Reading a nanobody interface on an Ada metal-binding domain-containing protein

The target is a bacterial Ada metal-binding domain-containing protein: MKAWTLLGADGQTYPSPVPGLLGGHRKSRIYGRLDCPVALRAIARGGYVKERVFFLDEATARAAGYRPCARCMEEAYREWKVDLPCGGEFIR
The starting nanobody, numbered straight along its chain, is: QVQLQESGGGLVQAGGSLRLSCAVSGITSSTYYAYWYRQAPGKQRELVAIISSYGGTGYADSAKGRFTISRDNTKNTVYLQMDNLKPEDTAVYYCNAYYRSTYYWGQGTQVTVSS

This is the structural model for those sequences.
């Protein structure tokens, strides 16, 4: 039986029987698609790997305080922005 | 309002196949996550398969290699193709979606696999 190490809504890791569908960056608190070209290039250079985390789904990433990548998840990012409780915006 | 309606369940002999459908209404885009869960009598509900808004998929070990989740965005429908069915796959199967911070559930469809 395989178990995947994912990051939960509380920011703690847990073993999951299902692999995660999203990757995240622990320091920037941004999540995105596993095939994001920006993330893949950063991983190839070796500088991003230590901060990479994985989420089951968008609900978990959002509950953990991560926001969608404005580049690879543009539609999710626009919907996230509309749902903000105040007018602040930041983009990476 | 968002509604999910499952169909395609029924009785099938072991080794057979079924395709479950989940018709999604009230969402006009493909920006939701979709899930298939199942619950057998006396057991906890378990995640079987997940498909992201971007088409990525994940499967529980019990389903991998036999089940395929897919979506047809033109029909706004999510599918679970179940092949090589076993009696232990007998359960009520639930469609679930996550959209704009809210979960939505279907009412479930019964799948019964006879030996």
């Amino acid at each position: 039986m395989k178990a995947w190490t994912l990051l939960g809504a509380d920011g703690q890791t847990y073993p999951s029987p299902v692999p995660g569908l999203l990757g995240g960056h622990r320091k920037s608190r941004i999540y995105g698609r596993l095939d994001c070209p920006v993330a893949l290039r950063a991983i190839a250079r070796g500088g991003y790997v230590k901060e990479r985390v994985f989420f089951l789904d968008e609900a978990t990433a959002r509950a953990a305080g991560y926001r969608p990548c404005a580049r690879c998840m543009e539609e999710a990012y626009r919907e996230w922005k509309v749902d903000l409780p105040c007018g602040g915006e930041f983009i990476r | 309002q968002v509604q999910l309606q499952e169909s395609g369940g029924g009785l099938v002999q072991a080794g057979g196949s079924l395709r479950l459908s989940c018709a999604v209404s009230g969402i006009t885009s493909s920006t939701y996550y979709a899930y298939w869960y199942r619950q057998a009598p006396g057991k906890q509900r378990e995640l079987v398969a997940i498909i992201s808004s971007y088409g990525g998929t994940g499967y529980a070990d019990s389903a991998k290699g036999r089940f395929t989740i897919s979506r047809d965005n033109t029909k706004n429908t999510v599918y679970l193709q179940m092949d090589n069915l076993k009696p232990e796959d007998t359960a009520v199967y639930y469609c679930n979606a996550y959209y704009r911070s809210t979960y939505y559930w279907g009412q479930g469809t019964q799948v019964t696999v006879s030996s």
The structures and the binding outcomes here are all computed, and no laboratory measurement of affinity backs them.

1. The starting nanobody serves as the first parent sequence. What happens when Y33D, in the first binding loop (CDR1), is combined with R100G, in the third (CDR3)? Prediction: the variant is expected to be a weaker binder, so the parent sequence stays. In the parent, the binder's Tyr33 lies against the target's Asp57 and Glu58, while its Arg100 forms a salt bridge with the target's Asp83. The model cannot place either replacement reliably. A likely reason is charge: Asp33 brings a negative group towards two acids, and Gly100 gives up a positive one. The pair does not show which mutation matters more.

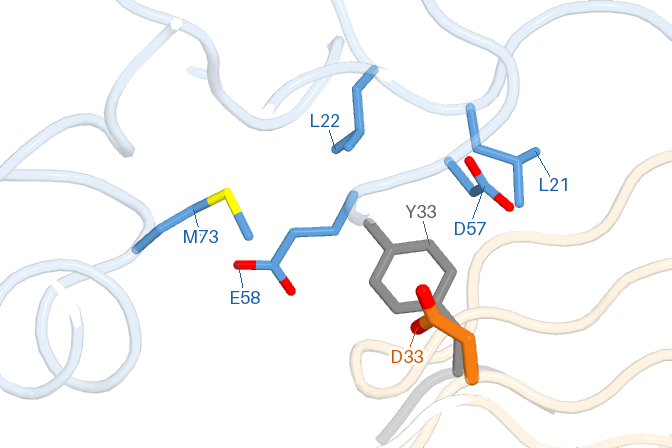
Close-up of Y33D, with the old side chain in gray, the new one in orange and the target's Leu21, Leu22, Asp57, Glu58 and Met73 in blue. Only one of the repeated predictions is pictured each time, with dashes for its possible hydrogen bonds; the text goes by what most predictions agree on, which may be fewer bonds.

2. Can a greasy but non-aromatic side chain stand in for a tyrosine in the second binding loop (CDR2)? The variant is Y54L. Prediction: the mutation is predicted to be harmful, and the parent sequence is kept. The binder's Tyr54 rests on the target's Arg33 and Met73, two loop residues. No dependable position emerges for Leu54. Leucine keeps the oily character but loses the aromatic ring and the hydroxyl, which probably costs it the contact with Arg33.

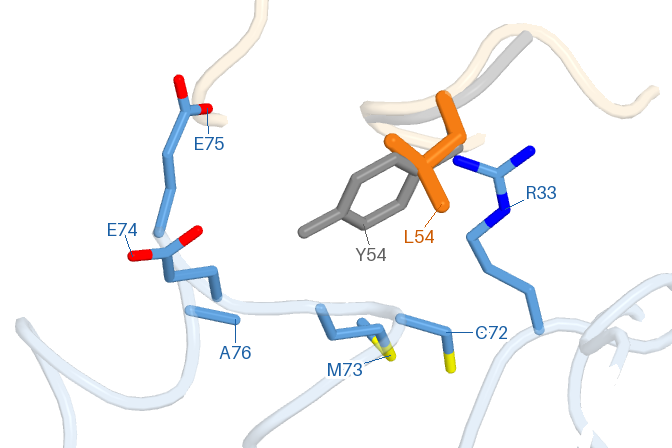
Close-up of Y54L, laid onto the earlier design's pose, near the target's Arg33, Met73 and Glu74.

3. What if Y35F, in CDR1, removes a single hydroxyl while Y54D, in CDR2, swaps an aromatic ring for an acid? Prediction: the double mutation is predicted to weaken binding, so the parent sequence does not change. The binder's Tyr35 packs on the target's Asp57 and hydrogen-bonds to it, and Tyr54 packs on Arg33 and Met73. Neither new side chain settles into a trustworthy pose. Phe35 cannot make a side-chain hydrogen bond, which may contribute. Asp54 might have been drawn to Arg33 by charge, yet any such gain does not rescue the pair.

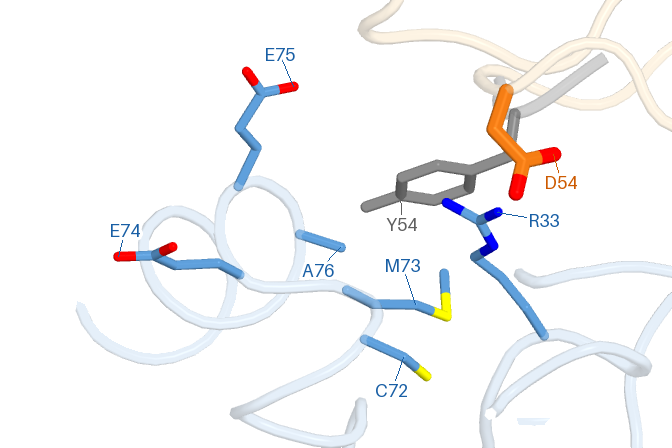
Close-up of Y54D, laid onto the earlier design's pose, near the target's Arg33, Met73 and Glu74.

4. Back at position 33, does a larger aromatic side chain fit? The variant is Y33W. Prediction: it is expected to be a much stronger binder, and it becomes the new parent sequence. Tyr33 touches only the target's Asp57 and Glu58. Trp33 keeps both, adds a hydrogen bond to Glu58, and reaches Leu21 and Leu22 on a neighbouring strand. The inference is that tryptophan's broad, mostly nonpolar surface suits the leucines, while its one polar group can still serve the acid.

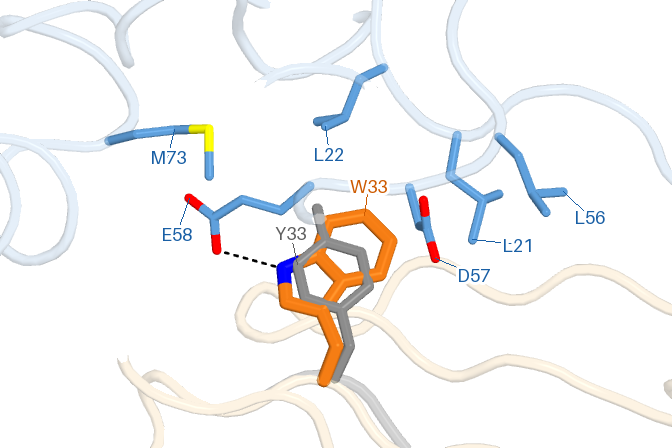
Close-up of Y33W near the target's Leu21, Leu22, Asp57 and Glu58.

5. How does the Trp33 parent respond when Y35N, in CDR1, and S52G, in CDR2, arrive together? Prediction: binding is predicted to weaken, and the parent sequence is retained. Tyr35's packing and hydrogen bond to the target's Asp57 disappear, with no lasting contact from Asn35. Ser52's slight touch on Leu21 goes too. Elsewhere, the binder's Tyr54 gains Met73 but loses Leu22 and a hydrogen bond to the backbone of Leu21, and Asp61 loses one to the backbone of Lys2. Asparagine is polar but has no aromatic ring, a plausible part of the cost, though the two mutations cannot be separated.

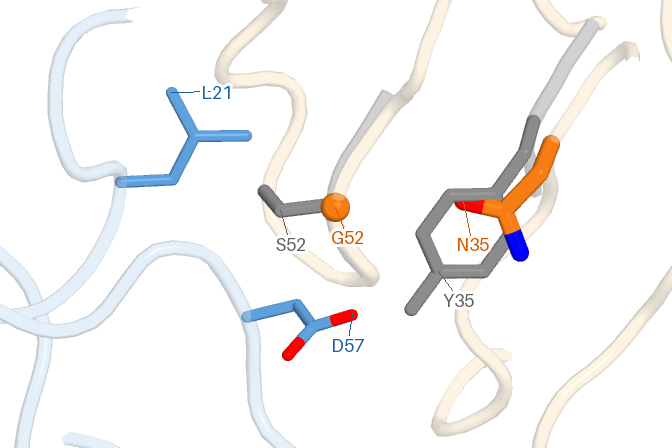
Close-up of Y35N and S52G near the target's Leu21 and Asp57.

6. How much can depend on a few methyl groups? I50A trims an isoleucine in CDR2. Prediction: the variant is expected to be a much weaker binder, so the parent sequence holds. Ile50 packs against the target's Leu21 and Leu56, and the model offers no convincing placement for Ala50. The simplest reading is lost nonpolar surface: alanine is too small to cover both leucines as isoleucine does.

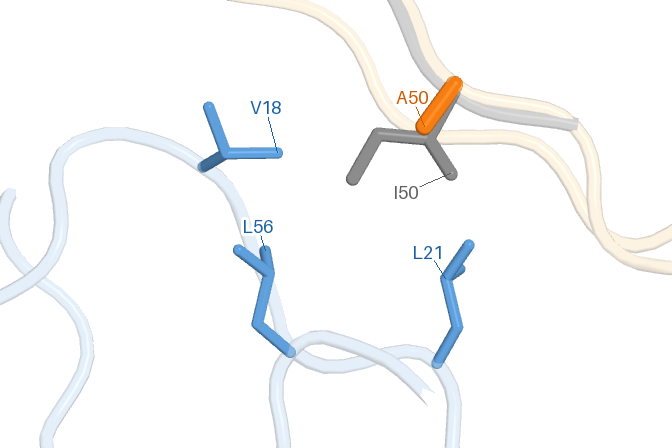
Close-up of I50A, laid onto the earlier design's pose, near the target's Val18, Leu21 and Leu56.

7. And what of a residue at the edge of the contact? T57G strips the side chain from another CDR2 position. Prediction: the mutation is predicted to be severely harmful, and the parent sequence remains. This is surprising, because Thr57 only grazes the target's Leu21. Gly57 has no reliable modelled position. So small a contact does not account for so large a predicted loss; glycine's extra backbone freedom could play a part, but the contacts cannot confirm it.

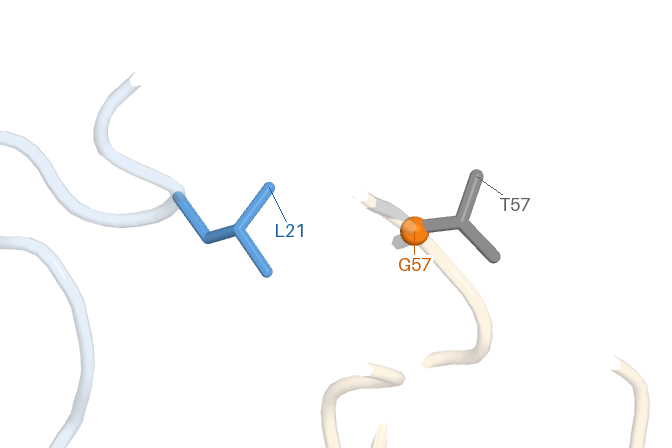
Close-up of T57G, laid onto the earlier design's pose, near the target's Leu21.

8. Does one extra methyl group matter in CDR3? The variant is S101T. Prediction: the mutation is predicted to be harmless, with binding about the same, and the parent sequence is not replaced. Ser101 makes a slight contact with the target's Arg62, whereas Thr101 makes an equally slight one with Asp83. Both side chains are small and carry a hydroxyl, which fits the near-equal result.

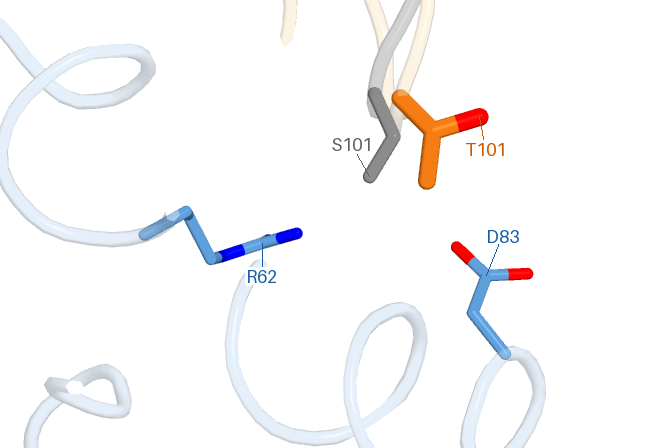
Close-up of S101T near the target's Arg62 and Asp83.

9. Can a smaller aromatic ring replace the tryptophan? W33H, in CDR1, is tried alongside Y99N, in CDR3. Prediction: the variant is expected to be a far weaker binder, and the parent sequence survives. Trp33 packs on the target's Leu21, Leu22, Asp57 and Glu58 and hydrogen-bonds to Glu58; Tyr99 only brushes Glu79. Confidence in the pose is lost for both replacements. Histidine is smaller and more polar, so it probably covers the leucines less well, but Y99N may share the blame.

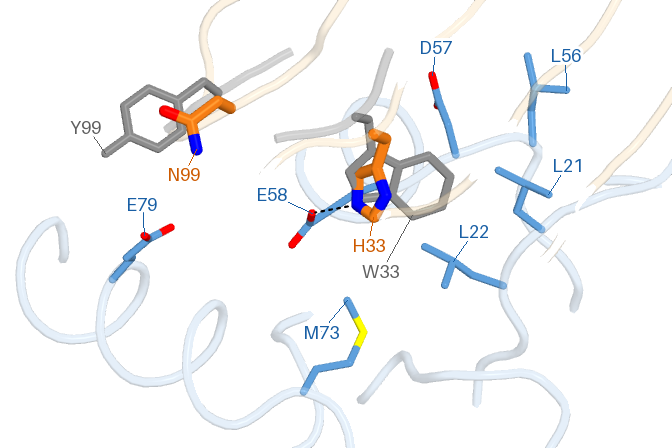
Close-up of W33H and Y99N near the target's Leu21, Leu22, Glu58 and Glu79.

10. What if W33D puts an acid in CDR1 while R100L removes a positive charge from CDR3? Prediction: together they are predicted to weaken binding greatly, leaving the parent sequence in place. Trp33's contacts with the two leucines and two acids are at stake, as are Arg100's packing on the target's Glu79 and salt bridge with Asp83. The model settles on no sure arrangement for Asp33 or Leu100. Both changes make the binder more negative opposite acidic residues, a likely problem, but their separate shares are unknown.

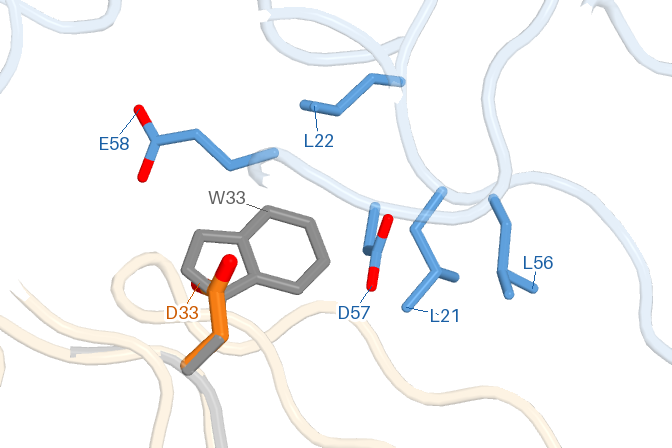
Close-up of W33D, laid onto the earlier design's pose, near the target's Leu21, Leu22, Asp57 and Glu58.

11. What remains of position 54 if nearly the whole side chain goes? The variant is Y54A. Prediction: it is expected to be a much weaker binder, and the parent sequence carries on. In this parent, Tyr54 packs on the target's Leu22 and Arg33 and hydrogen-bonds to the backbone of Leu21. Ala54 cannot be positioned with confidence. Alanine has neither a ring to pack nor a polar group to bond, which fits the large predicted loss.

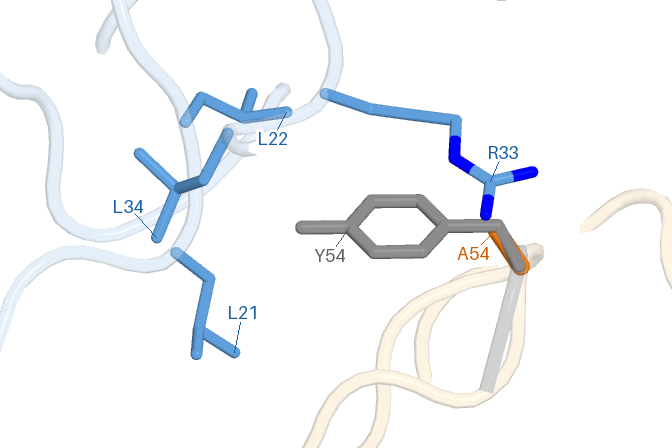
Close-up of Y54A, laid onto the earlier design's pose, near the target's Leu21, Leu22 and Arg33.

12. If tyrosine serves well at several positions, why not add another? S52Y places one in CDR2. Prediction: the mutation is predicted to be strongly harmful, so the parent sequence stays put. Ser52 makes only a light contact with the target's Leu21, and the modelled pose for Tyr52 is not dependable. Size is the probable issue: a small residue near the target is replaced by a bulky one that may not fit.

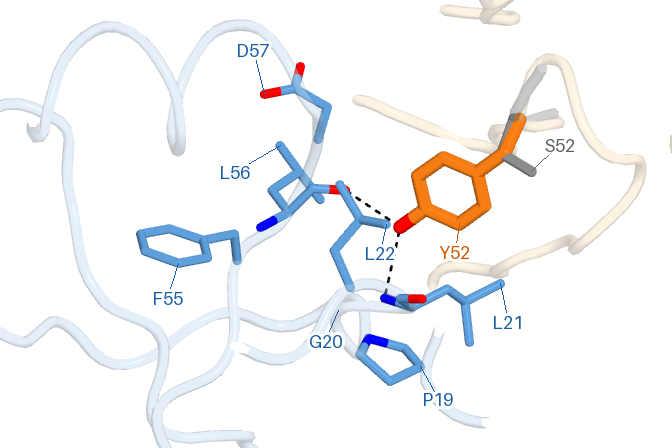
Close-up of S52Y near the target's Pro19, Leu21, Leu22 and Leu56.

13. Could a long, positively charged side chain take over from Tyr54? The variant is Y54R. Prediction: binding is predicted to weaken greatly, and the parent sequence is unchanged. Tyr54's packing on the target's Leu22 and Arg33, and its hydrogen bond to the backbone of Leu21, have no reliable substitute in the model. Arg54 would bring a positive charge close to the target's own Arg33, so repulsion is a reasonable inference.

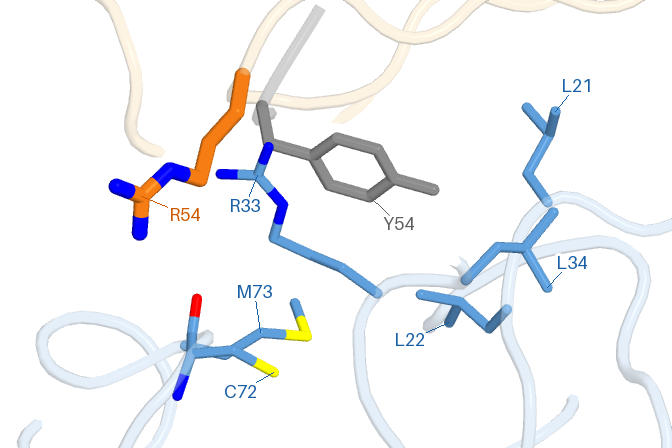
Close-up of Y54R, laid onto the earlier design's pose, near the target's Leu21, Leu22, Arg33 and Met73.

14. Does tryptophan also help in CDR3? The variant is Y98W. Prediction: it is expected to bind about as well as before, so the parent sequence is kept. Tyr98 packs on the target's Glu58 and Ala59, and Trp98 holds both while adding Arg62. Meanwhile, the binder's Thr31 loses its packing and hydrogen bond with Glu79. The larger ring seems to be tolerated here, its gain perhaps offset by the loss at Thr31.

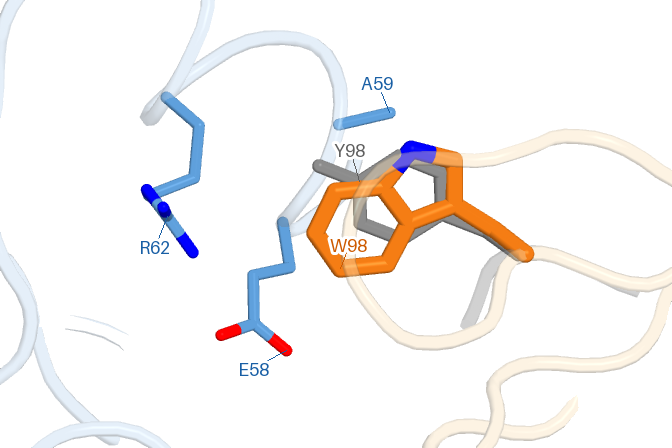
Close-up of Y98W near the target's Glu58, Ala59 and Arg62.

15. What follows from G56A, a small change in CDR2, together with Y99R, a new positive charge in CDR3? Prediction: the pair is predicted to strengthen binding, and this variant becomes the parent sequence. Ala56 touches the target's Leu21 as lightly as Gly56 did. Arg99 turns Tyr99's faint contact with Glu79 into a salt bridge, although the binder's Thr31 gives up its contacts with Glu75 and Glu79. Opposite charges make Arg99 the likelier contributor, but no variant tests either mutation alone.

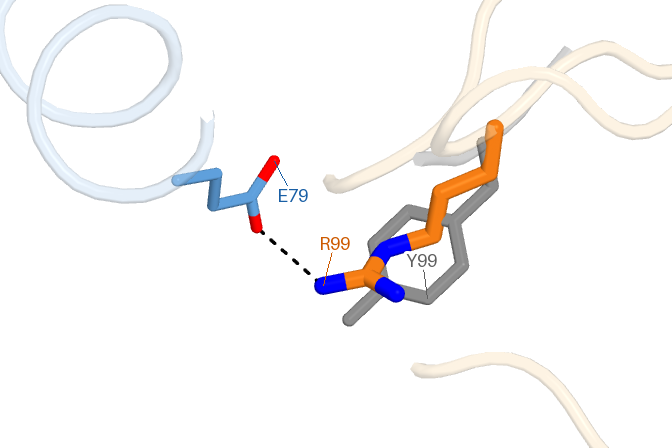
Close-up of Y99R near the target's Glu79.

16. With Arg99 in place, can position 31 be put back to work? T31N, in CDR1, is paired with S101T, in CDR3. Prediction: the two are predicted to be harmless, with no clear gain, and the parent sequence stands. Thr31 has no steady contact in this parent, while Asn31 packs on the target's Glu75 and hydrogen-bonds to Glu79. Tyr54 also regains its hydrogen bond to the backbone of Leu21. Position 101 stays out of steady contact. Why these additions bring no predicted benefit is not clear from the contacts.

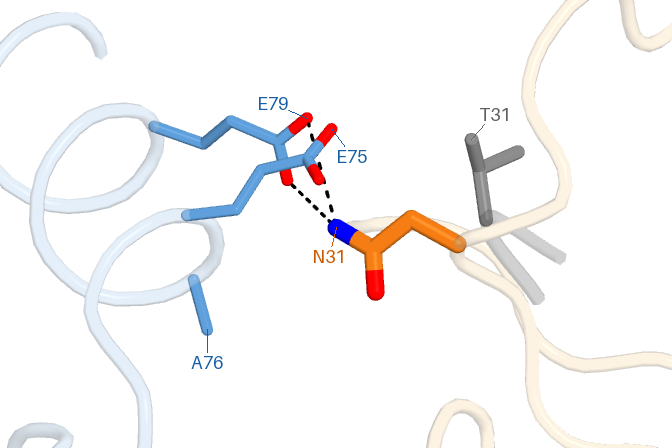
Close-up of T31N near the target's Glu75, Ala76 and Glu79.

17. Does T31N fare differently with another partner, T102S in CDR3? Prediction: the variant is expected to be neither stronger nor weaker to any clear degree, so the parent sequence remains. Asn31 makes the same contacts with the target's Glu75 and Glu79, and Tyr54 again bonds to the backbone of Leu21. Neither Thr102 nor Ser102 holds a steady contact. A polar link at the rim may simply add little.

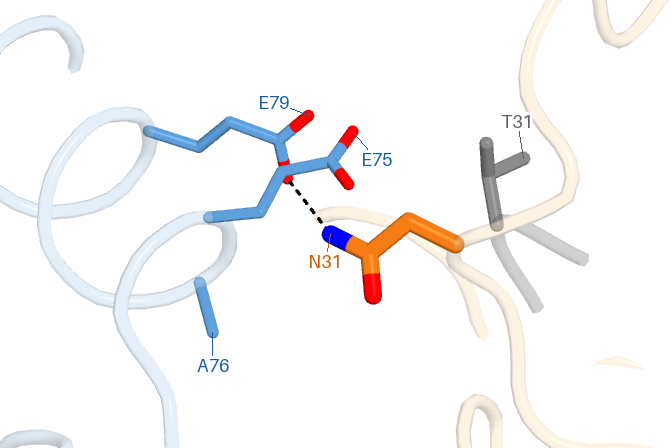
Close-up of T31N, from the variant that also carries T102S, near the target's Glu75, Ala76 and Glu79.

18. Position 98 accepts tryptophan; does it accept an acid? The variant is Y98D. Prediction: the mutation is predicted to be highly harmful, and the parent sequence is not displaced. Tyr98's packing on the target's Glu58 and Ala59 is not replaced by any pose the model trusts. Asp98 loses the aromatic surface and sets a negative charge near Glu58, either of which could explain the result.

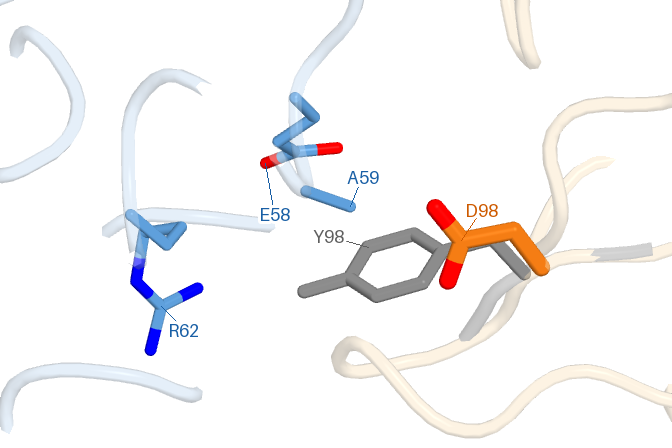
Close-up of Y98D near the target's Glu58, Ala59 and Arg62.

The best design overall is the variant from paragraph 15, which carries Y33W, G56A and Y99R and is predicted to bind far better than the starting nanobody: QVQLQESGGGLVQAGGSLRLSCAVSGITSSTYWAYWYRQAPGKQRELVAIISSYGATGYADSAKGRFTISRDNTKNTVYLQMDNLKPEDTAVYYCNAYRRSTYYWGQGTQVTVSS

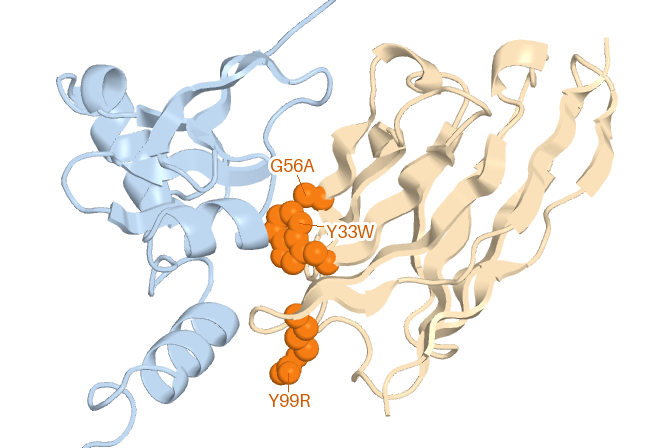
The whole final complex, with the target in pale blue, the binder in pale orange and the side chains that differ from the start as orange spheres.

What, then, does this target want from a binder? The predictions favor a broad aromatic residue at position 33, where tryptophan covers Leu21 and Leu22 and also meets Asp57 and Glu58. They favor tyrosine at 54, where leucine, alanine and arginine each fail alone, and a bulky nonpolar residue such as isoleucine at 50. Position 98 wants an aromatic ring, either tyrosine or tryptophan. Tyrosine at 35 also looks worth keeping, though its replacements were tried only in pairs.

The target's acids, Glu79 and Asp83, appear to reward arginine at 99 and 100, again with the doubt that comes from paired mutations. New acids facing Asp57 and Glu58 are best avoided, as are a bulky residue at 52 and glycine at 57. Positions 31, 101 and 102 tolerate the small changes tried, so they offer freedom rather than a clear route to stronger predicted binding.